A nanobody against a phage-related protein from Legionella

An isoleucine sits in a loop of the target, a phage-related protein from Legionella, just after a tryptophan and a proline. This greasy stretch is where the starting design, a 124-residue nanobody, is modelled to settle. Every structure and binding outcome here is a computed prediction, with nothing measured.

Target: MYLRKILTAVFYRKPNGIEPVRAWLKLLSKSDKKIIGEDIREVEYHWPIGMPKVKYLDKKLWEVRSDVTENKTARIFFTTDKNNMILLHGLFKKSRKTPPKDLEIAHERKDNALKSGGG

Starting nanobody: QVQLVESGGGLVQAGGSLRLSCAASGRTFSLLVMGWFRQAPGKEREFVAAILWEAGDTYYADSVKGRFTISRDNAKNTVYLQMNSLKPEDTAVYYCAAPLKKSDGIYTRSDAYWGQGTQVTVSS

Folding the sequences together gives this model.
């Protein structure tokens, strides 16, 4: 068991000030938000060995999956920068494969976040 | 399949240093992360350090920051833990670990490759 967080989740912010994952989460039920929050916390505490429900996609892009209510799976893309878990993009999908457009969005936001954060 | 073999443990005086090695063999193409855990008698296993294989990013438990350094040699498929300024509370069996990736690429908490461990004993 880890004694404290390894990562801290933060929201990616677009140039116009919008934080897409925060906005997406606000649309969800209290139950779904709770499940997603618990899964994110598991990544925060157990990164990078022992975290549940995580998939590596490519080029510092990761995905955490949450099985929420109504037979839905939430997929939240993130990258890491030092001790930050930067939440990039969220969606619901029945398919196990990540849709190409969502993957492109996640990679673009990842590149922007890492450029802005570390230069 | 991946096999992990630790080495470099032993007895050392407080304030001393040791270097642990963890050699990976088998189908090492899939390694994304390797790290170290430790377990003292009667205590739960605890995280020590980890390194992301591709990116090289490192992570440490607070209790070892500044004293321990994790590194890798990609050519040898080996991870090292340099332990400096050792204290009696560092006494434990040290385990090398790598997460097991399922066929769909999803990691789980309970699925990891573990070495058999190497004893580190720090005397006063």
């Amino acid at each position: 068991m880890y004694l404290r967080k390894i990562l801290t989740a933060v929201f990616y912010r677009k140039p116009n000030g919008i934080e897409p994952v925060r906005a997406w989460l606000k649309l969800l039920s209290k139950s779904d938000k709770k499940i997603i929050g618990e899964d994110i916390r598991e990544v925060e505490y157990h990164w990078p060995i022992g975290m549940p429900k995580v998939k590596y996609l490519d080029k510092k892009l990761w995905e955490v999956r949450s099985d929420v209510t109504e037979n839905k799976t939430a997929r939240i893309f993130f990258t890491t920068d030092k001790n930050n878990m930067i939440l990039l993009h969220g969606l619901f999908k029945k398919s196990r494969k990540t849709p190409p457009k969502d993957l492109e969005i996640a990679h673009e936001r990842k590149d922007n976040a890492l450029k802005s954060g570390g230069g | 399949q991946v096999q992990l073999v630790e080495s470099g443990g032993g007895l050392v005086q407080a304030g001393g240093s040791l270097r642990l090695s963890c050699a990976a063999s088998g189908r090492t193409f899939s390694l994304l992360v390797m790290g170290w855990f430790r377990q003292a008698p009667g205590k739960e296993r605890e995280f020590v350090a980890a390194i992301l294989w591709e990116a090289g990013d490192t992570y440490y438990a607070d209790s070892v920051k500044g004293r321990f350094t994790i590194s890798r040699d990609n050519a040898k498929n080996t991870v090292y833990l340099q332990m400096n300024s050792l204290k009696p509370e560092d006494t434990a069996v040290y385990y090398c670990a790598a997460p097991l990736k399922k066929s769909d690429g999803i990691y789980t908490r309970s699925d990891a490759y573990w070495g058999q461990g190497t004893q580190v004993t720090v005397s006063s």

Numbering is sequential along each chain and follows no antibody scheme. At the start, the binder's V33, F37 and P99 surround that isoleucine, the target's I49. The binder's CDR2 loop lies against the target's W47 and P48, while CDR3 runs along the target strand carrying K53, V54 and K55. Each variant is compared with the template, meaning the best design so far.

1. What is the binding verdict on P99->R together with I106->V, both in CDR3? Favorable: much stronger binding is predicted. Like the proline, R99 rests against the target's I49, but it also hydrogen-bonds to the backbone of I49 and M51. Position 106 shifts from the target's K53 and R65 to K55, and the binder's G105 gains a backbone hydrogen bond with target Y56. The credit cannot be divided, and both substitutions enter the template.

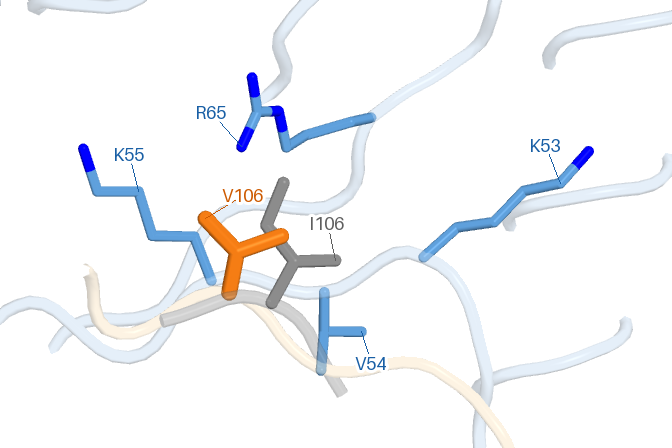
I106->V beside target K53, V54, K55 and R65, with the old side chain gray, the new one orange and target residues blue. Dashes in these pictures mark polar contacts in a single prediction; the description keeps to bonds found in a majority of the models.

2. Say we engineer V33->T into CDR1 and Y59->A into CDR2: gain, loss or no real change? A large predicted loss. T33 keeps the target's P48 but loses I49. Y59 lies across the target's I6, L7, W47 and P48 and hydrogen-bonds to W47, whereas alanine only grazes I6 and K82. Both substitutions remove nonpolar contact, so either could be responsible.

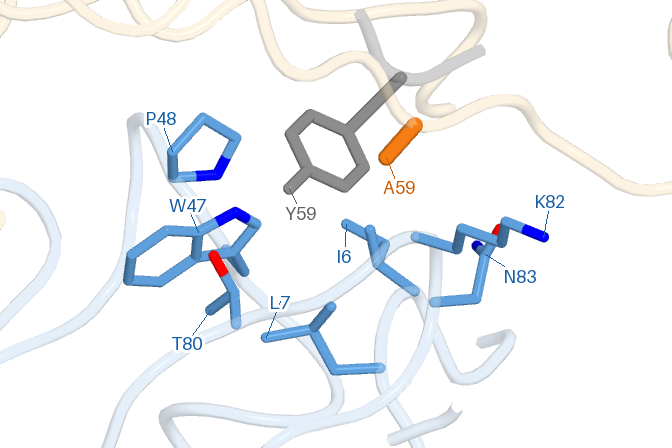
Y59->A with target I6, L7, W47 and P48.

3. After A50->E in CDR2, does modelled binding go down? Yes, it is predicted to fall steeply. The alanine fits against the target's P48 and I49, and with glutamate the binder finds no reliable placement. A longer, charged side chain probably has neither room nor a polar partner there.

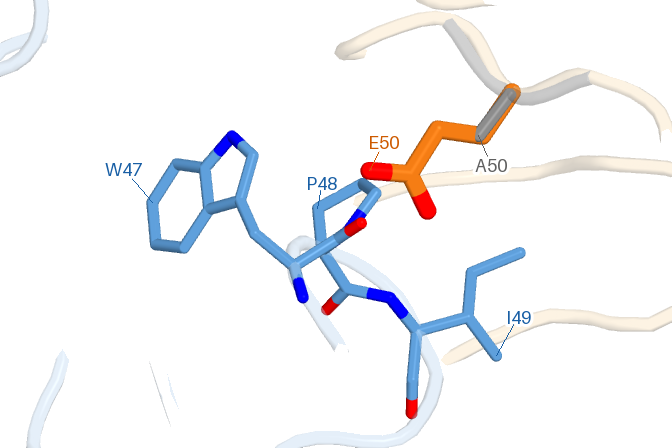
A50->E, laid onto the template's pose, near target W47, P48 and I49.

4. Is the CDR3 variant R109->Y predicted to bind less well than the template? Yes, much weaker binding is predicted. Arginine forms a salt bridge with the target's helical E42 and a hydrogen bond to the G50 backbone. Tyrosine hydrogen-bonds to E42 and touches H46, G50 and P52, but it is uncharged, which suggests that the charge pairing matters.

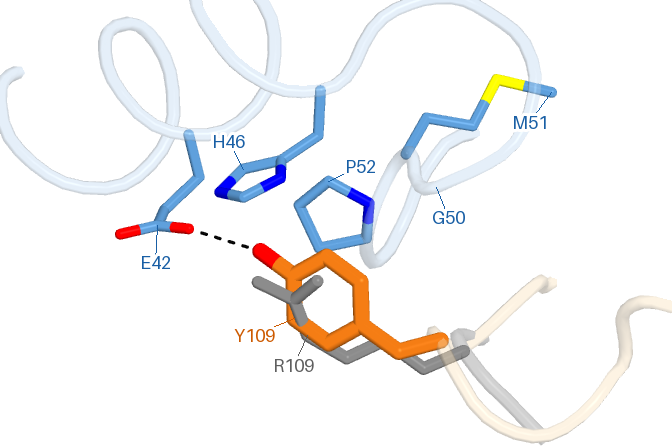
R109->Y among target E42, H46, G50 and P52.

5. How does the verdict fall on A97->Y, at the base of CDR3? Unfavorable: predicted binding is far weaker. Both side chains touch the target's I49. With tyrosine present, however, the binder's V33 loses I49 and its F47 gains it. The ring seems to disturb an already snug arrangement around the isoleucine.

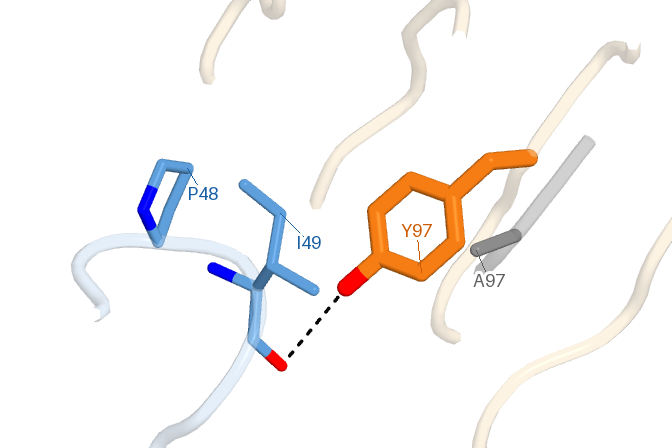
A97->Y next to target P48 and I49.

6. Suppose we put G35->R into CDR1: gain, loss or no real change? A heavy loss, as modelled. Glycine only brushes the target's I49, and the arginine variant has no dependable bound structure. Having no side chain may be what makes glycine useful here, since it leaves space for the isoleucine.

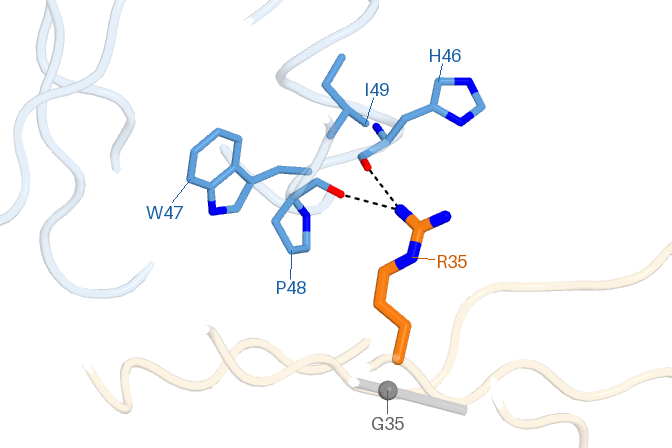
G35->R with target H46, W47, P48 and I49.

7. Does computed binding drop after L52->W in CDR2? Yes, the predicted drop is large. Tryptophan keeps leucine's contacts with the target's W47 and P48 and adds W62. Elsewhere, the binder's framework residues F37, R45 and F47 lose touch with M1 and Y2 at the target's N-terminus. The local contacts do not explain the result, though the bulky ring may shift how the binder sits.

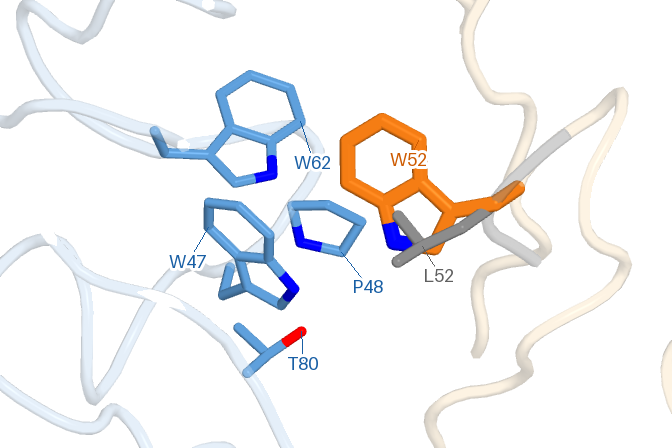
L52->W beside target W47, P48 and W62.

8. Is weaker binding predicted for R99->N combined with V106->I? Yes, far weaker binding is expected. In the template, R99 bonds to the backbone of the target's I49 and M51, and V106 lies against K55. The variant cannot be placed with confidence, so there are no new contacts to compare, and neither substitution can be blamed alone.

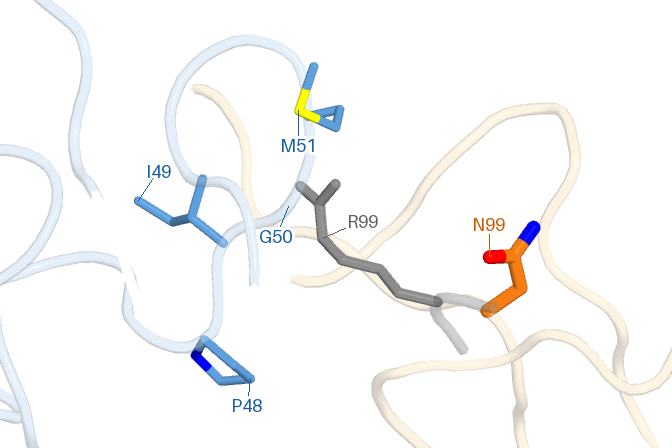
R99->N near target P48, I49, G50 and M51.

9. What is the verdict on L32->M in CDR1 with L52->F in CDR2? Unfavorable: much weaker predicted binding. L32 touches the target's Y56 and W62, while methionine keeps only W62. F52 adds W62 to its contacts with W47 and P48, as tryptophan did, and the target's N-terminus is again released. This fits a preference for leucine at 52, though M32 may share the cost.

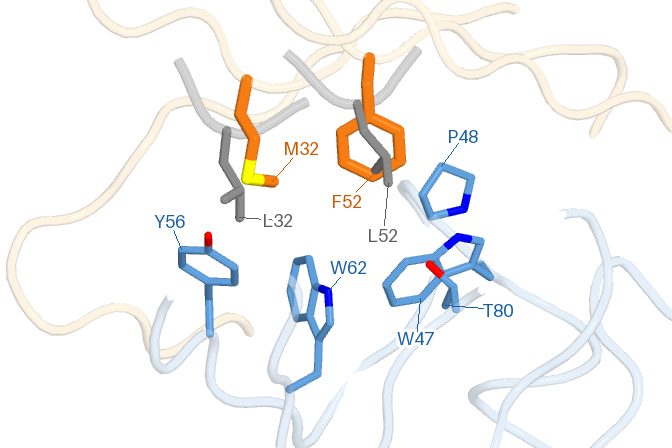
L32->M and L52->F with target W47, P48, Y56 and W62.

10. Say we reverse a charge with R99->D: gain, loss or no real change? No real change is predicted, and the template keeps arginine. Aspartate gives up the contacts with the target's I49 and M51 but hydrogen-bonds to the G50 backbone. Reaching this loop's backbone may therefore matter more than charge. The contacts with the target's M1 and Y2 vanish here too, so their loss is a poor explanation for other variants' declines.

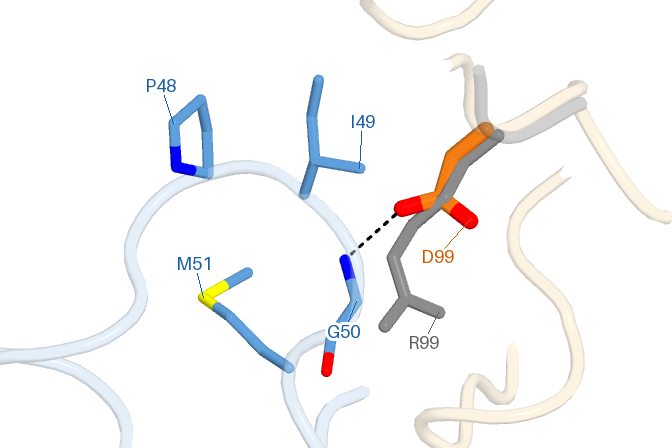
R99->D beside target I49, G50 and M51.

11. With Y59->Q alone, does modelled binding go down? Yes, sharply in the prediction. Glutamine still touches the target's W47 but loses the hydrogen bond to it, along with the contacts to I6, L7 and P48. The binder's L52 also slips off P48. Tyrosine's broad ring probably covers this patch in a way a slender polar side chain cannot.

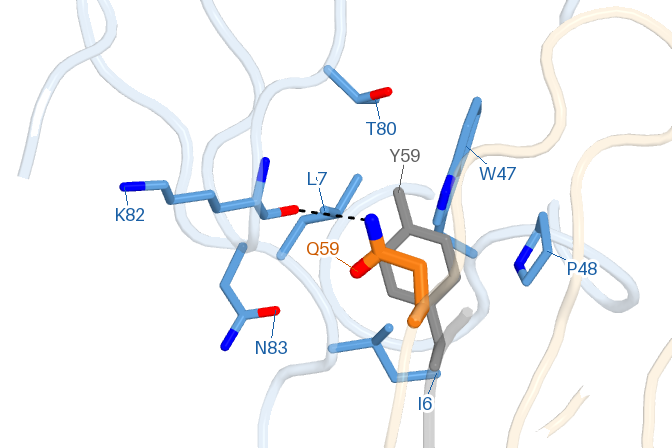
Y59->Q with target I6, L7, W47 and P48.

12. Would the V33->M variant be expected to bind less well? Yes, the predicted weakening is large. Methionine keeps valine's contacts with the target's P48 and I49 and reaches W62, while the binder's R99 gains a hydrogen bond to the P48 backbone. These additions do not account for a decline. Valine's compact, nonpolar shape may simply fit better.

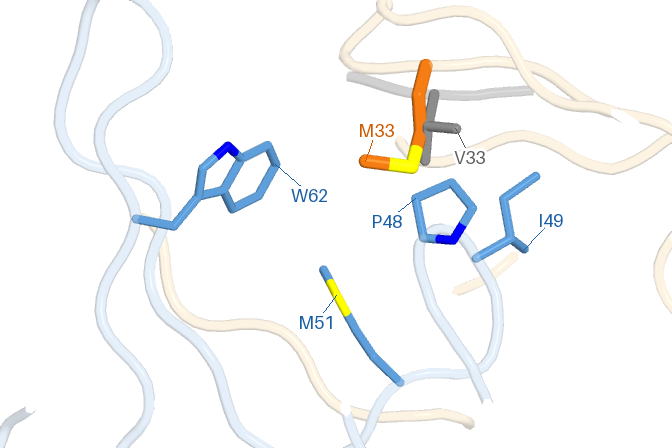
V33->M among target P48, I49, M51 and W62.

13. Where does the verdict land for A55->Q in CDR2 with A97->F in CDR3? Unfavorable: binding is computed to be far weaker. Position 55 trades the target's K60 for packing and a hydrogen bond with Y56. F97 still touches the target's I49, but the binder's V33 loses it, and L32 loses the target's Y56 and W62. The echo of A97->Y suggests crowding, although glutamine's part is not isolated.

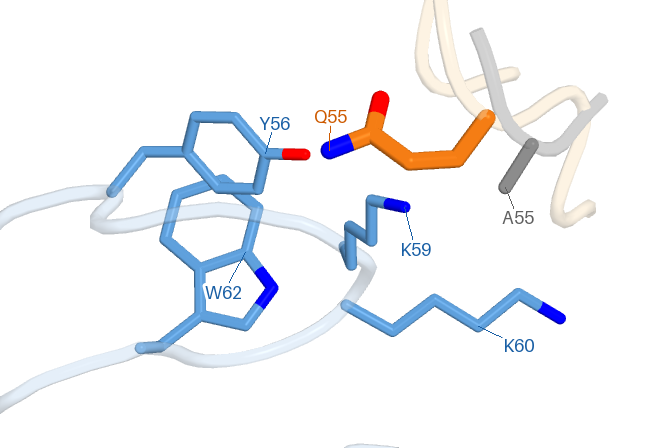
A55->Q near target Y56, K59, K60 and W62.

14. Suppose we introduce L32->Q by itself: gain, loss or no real change? A large modelled loss. Glutamine touches the same target residues as leucine, Y56 and W62, so the change of chemistry is the likelier cause. An amide pressed against aromatic rings gives up favorable contact with water and offers less greasy surface.

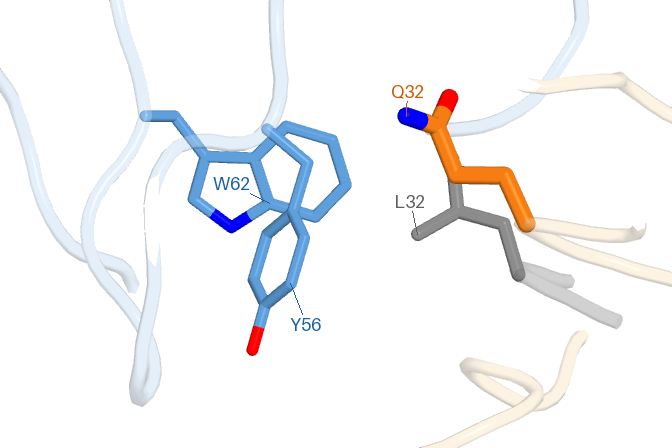
L32->Q against target Y56 and W62.

15. After D104->R in CDR3, does computed binding go down? No, it is predicted to go up, and R104 joins the template. Aspartate only grazes the target's K55, and arginine has no lasting target contact. Nearby, the binder's V106 moves from target K55 to K53, and its K101 gains target Y56 as G105 loses its bond there. The binder's L52 also reaches target W62. No direct contact explains the gain, which may come from a resettling of CDR3.

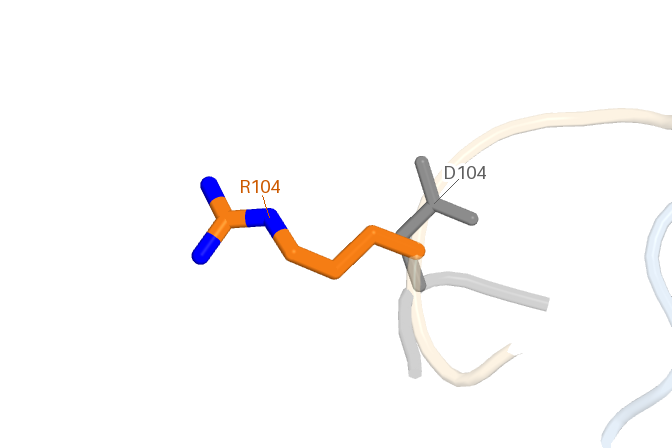
D104->R, with no target residue close enough to be drawn.

16. Is the variant with D57->Y in CDR2 and G105->A in CDR3 predicted to bind less well? Yes, much weaker binding is expected. D57 forms a salt bridge with the target's K60, which tyrosine hardly reaches. Position 105 remains at the fringe of the target's strand, though a methyl group could restrict the loop's shape. The lost charge pair is a plausible cause, but the two effects cannot be separated.

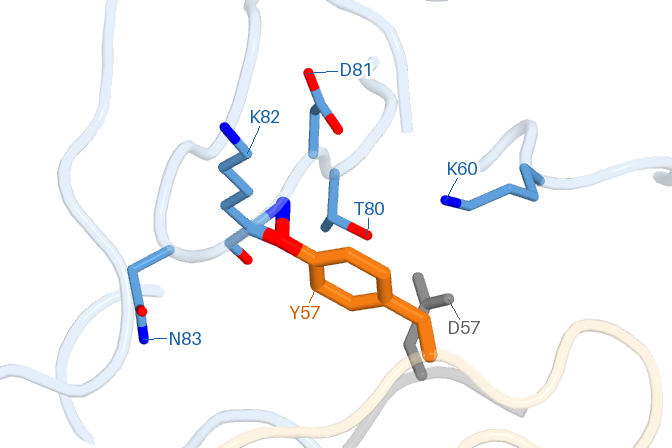
D57->Y near target K60, T80, D81 and K82.

17. What is the binding verdict on A55->Y? Favorable: stronger binding is predicted, and Y55 enters the template. Alanine touches the target's K60, while tyrosine lies against both K59 and K60. Lysine's long carbon chain and terminal charge both suit an aromatic ring, which may explain the gain. Meanwhile, the binder's Y59 swaps its hydrogen bond to target W47 for one to the K82 backbone.

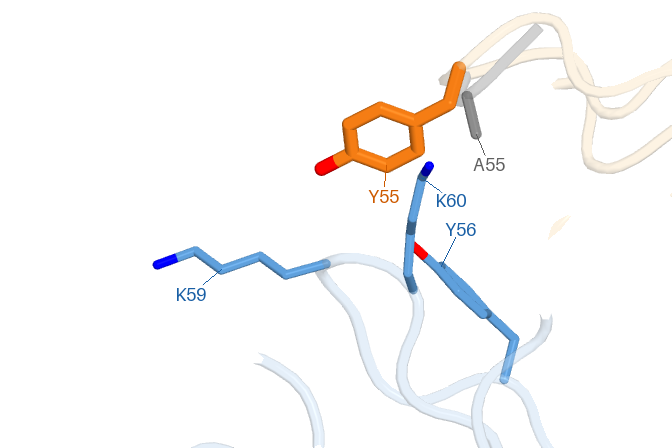
A55->Y beside target Y56, K59 and K60.

18. Say we engineer D57->S into CDR2 and A112->S into CDR3: gain, loss or no real change? A large predicted loss, with no trustworthy model of the complex. Serine cannot reproduce D57's salt bridge to the target's K60, and S112 adds a hydroxyl where alanine just skims the target's I49. Either could be costly, so the template stays as it is.

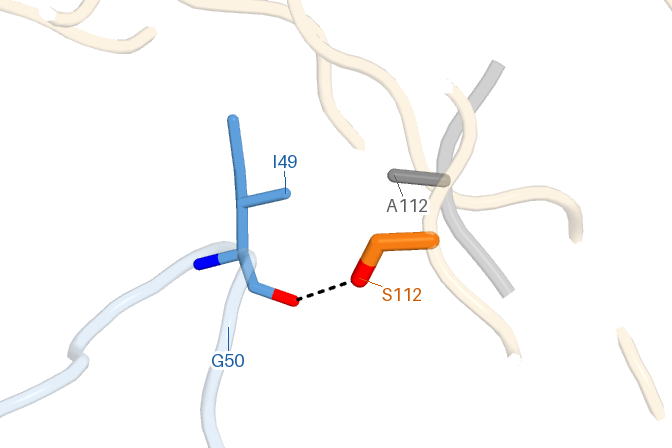
A112->S near target I49 and G50.

The best design carries A55->Y, P99->R, D104->R and I106->V. It has a confidently modelled interface and is predicted to bind far better than the starting nanobody.

Final nanobody: QVQLVESGGGLVQAGGSLRLSCAASGRTFSLLVMGWFRQAPGKEREFVAAILWEYGDTYYADSVKGRFTISRDNAKNTVYLQMNSLKPEDTAVYYCAARLKKSRGVYTRSDAYWGQGTQVTVSS

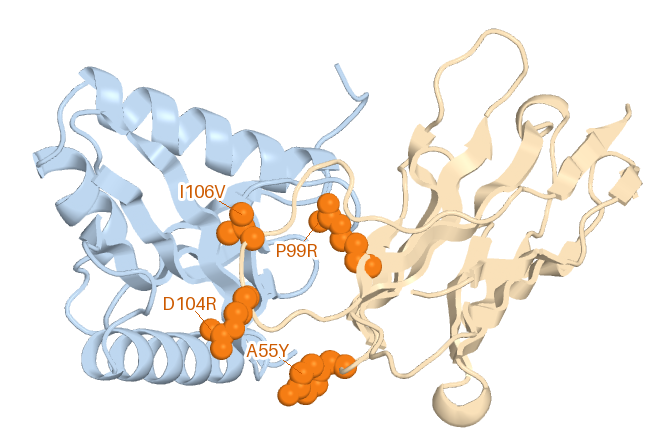
The whole final complex, with the target pale blue, the binder pale orange and side chains that differ from the start as orange spheres.

What does this target want? The predictions favor a close, nonpolar fit around its P48 and I49, supplied by the binder's V33, F37, A50 and A97, with G35 leaving room. They favor leucines at binder positions 32 and 52, beside the target's W62, and tyrosine at 59 across the target's I6, L7 and W47. A second tyrosine, at 55, suits the target's K59 and K60.

Around that core, the predictions favor a positive side chain at binder position 109 for the target's E42 and, less certainly, an acidic one at 57 for its K60. Position 99 does about equally well with arginine or aspartate, each bonding to the backbone of the target's I49 loop. V106 and Y107 follow the target's strand, although the valine's own contribution is never isolated, and R104 appears to help indirectly.

The predictions argue against bulk at binder positions 33, 35, 50, 52 and 97, against polar replacements for L32, and against removing the ring at 59 or the charge at 109. Extra contacts in the core do not by themselves improve predicted binding, and the one added ring that helps sits at the rim, against the target's lysines.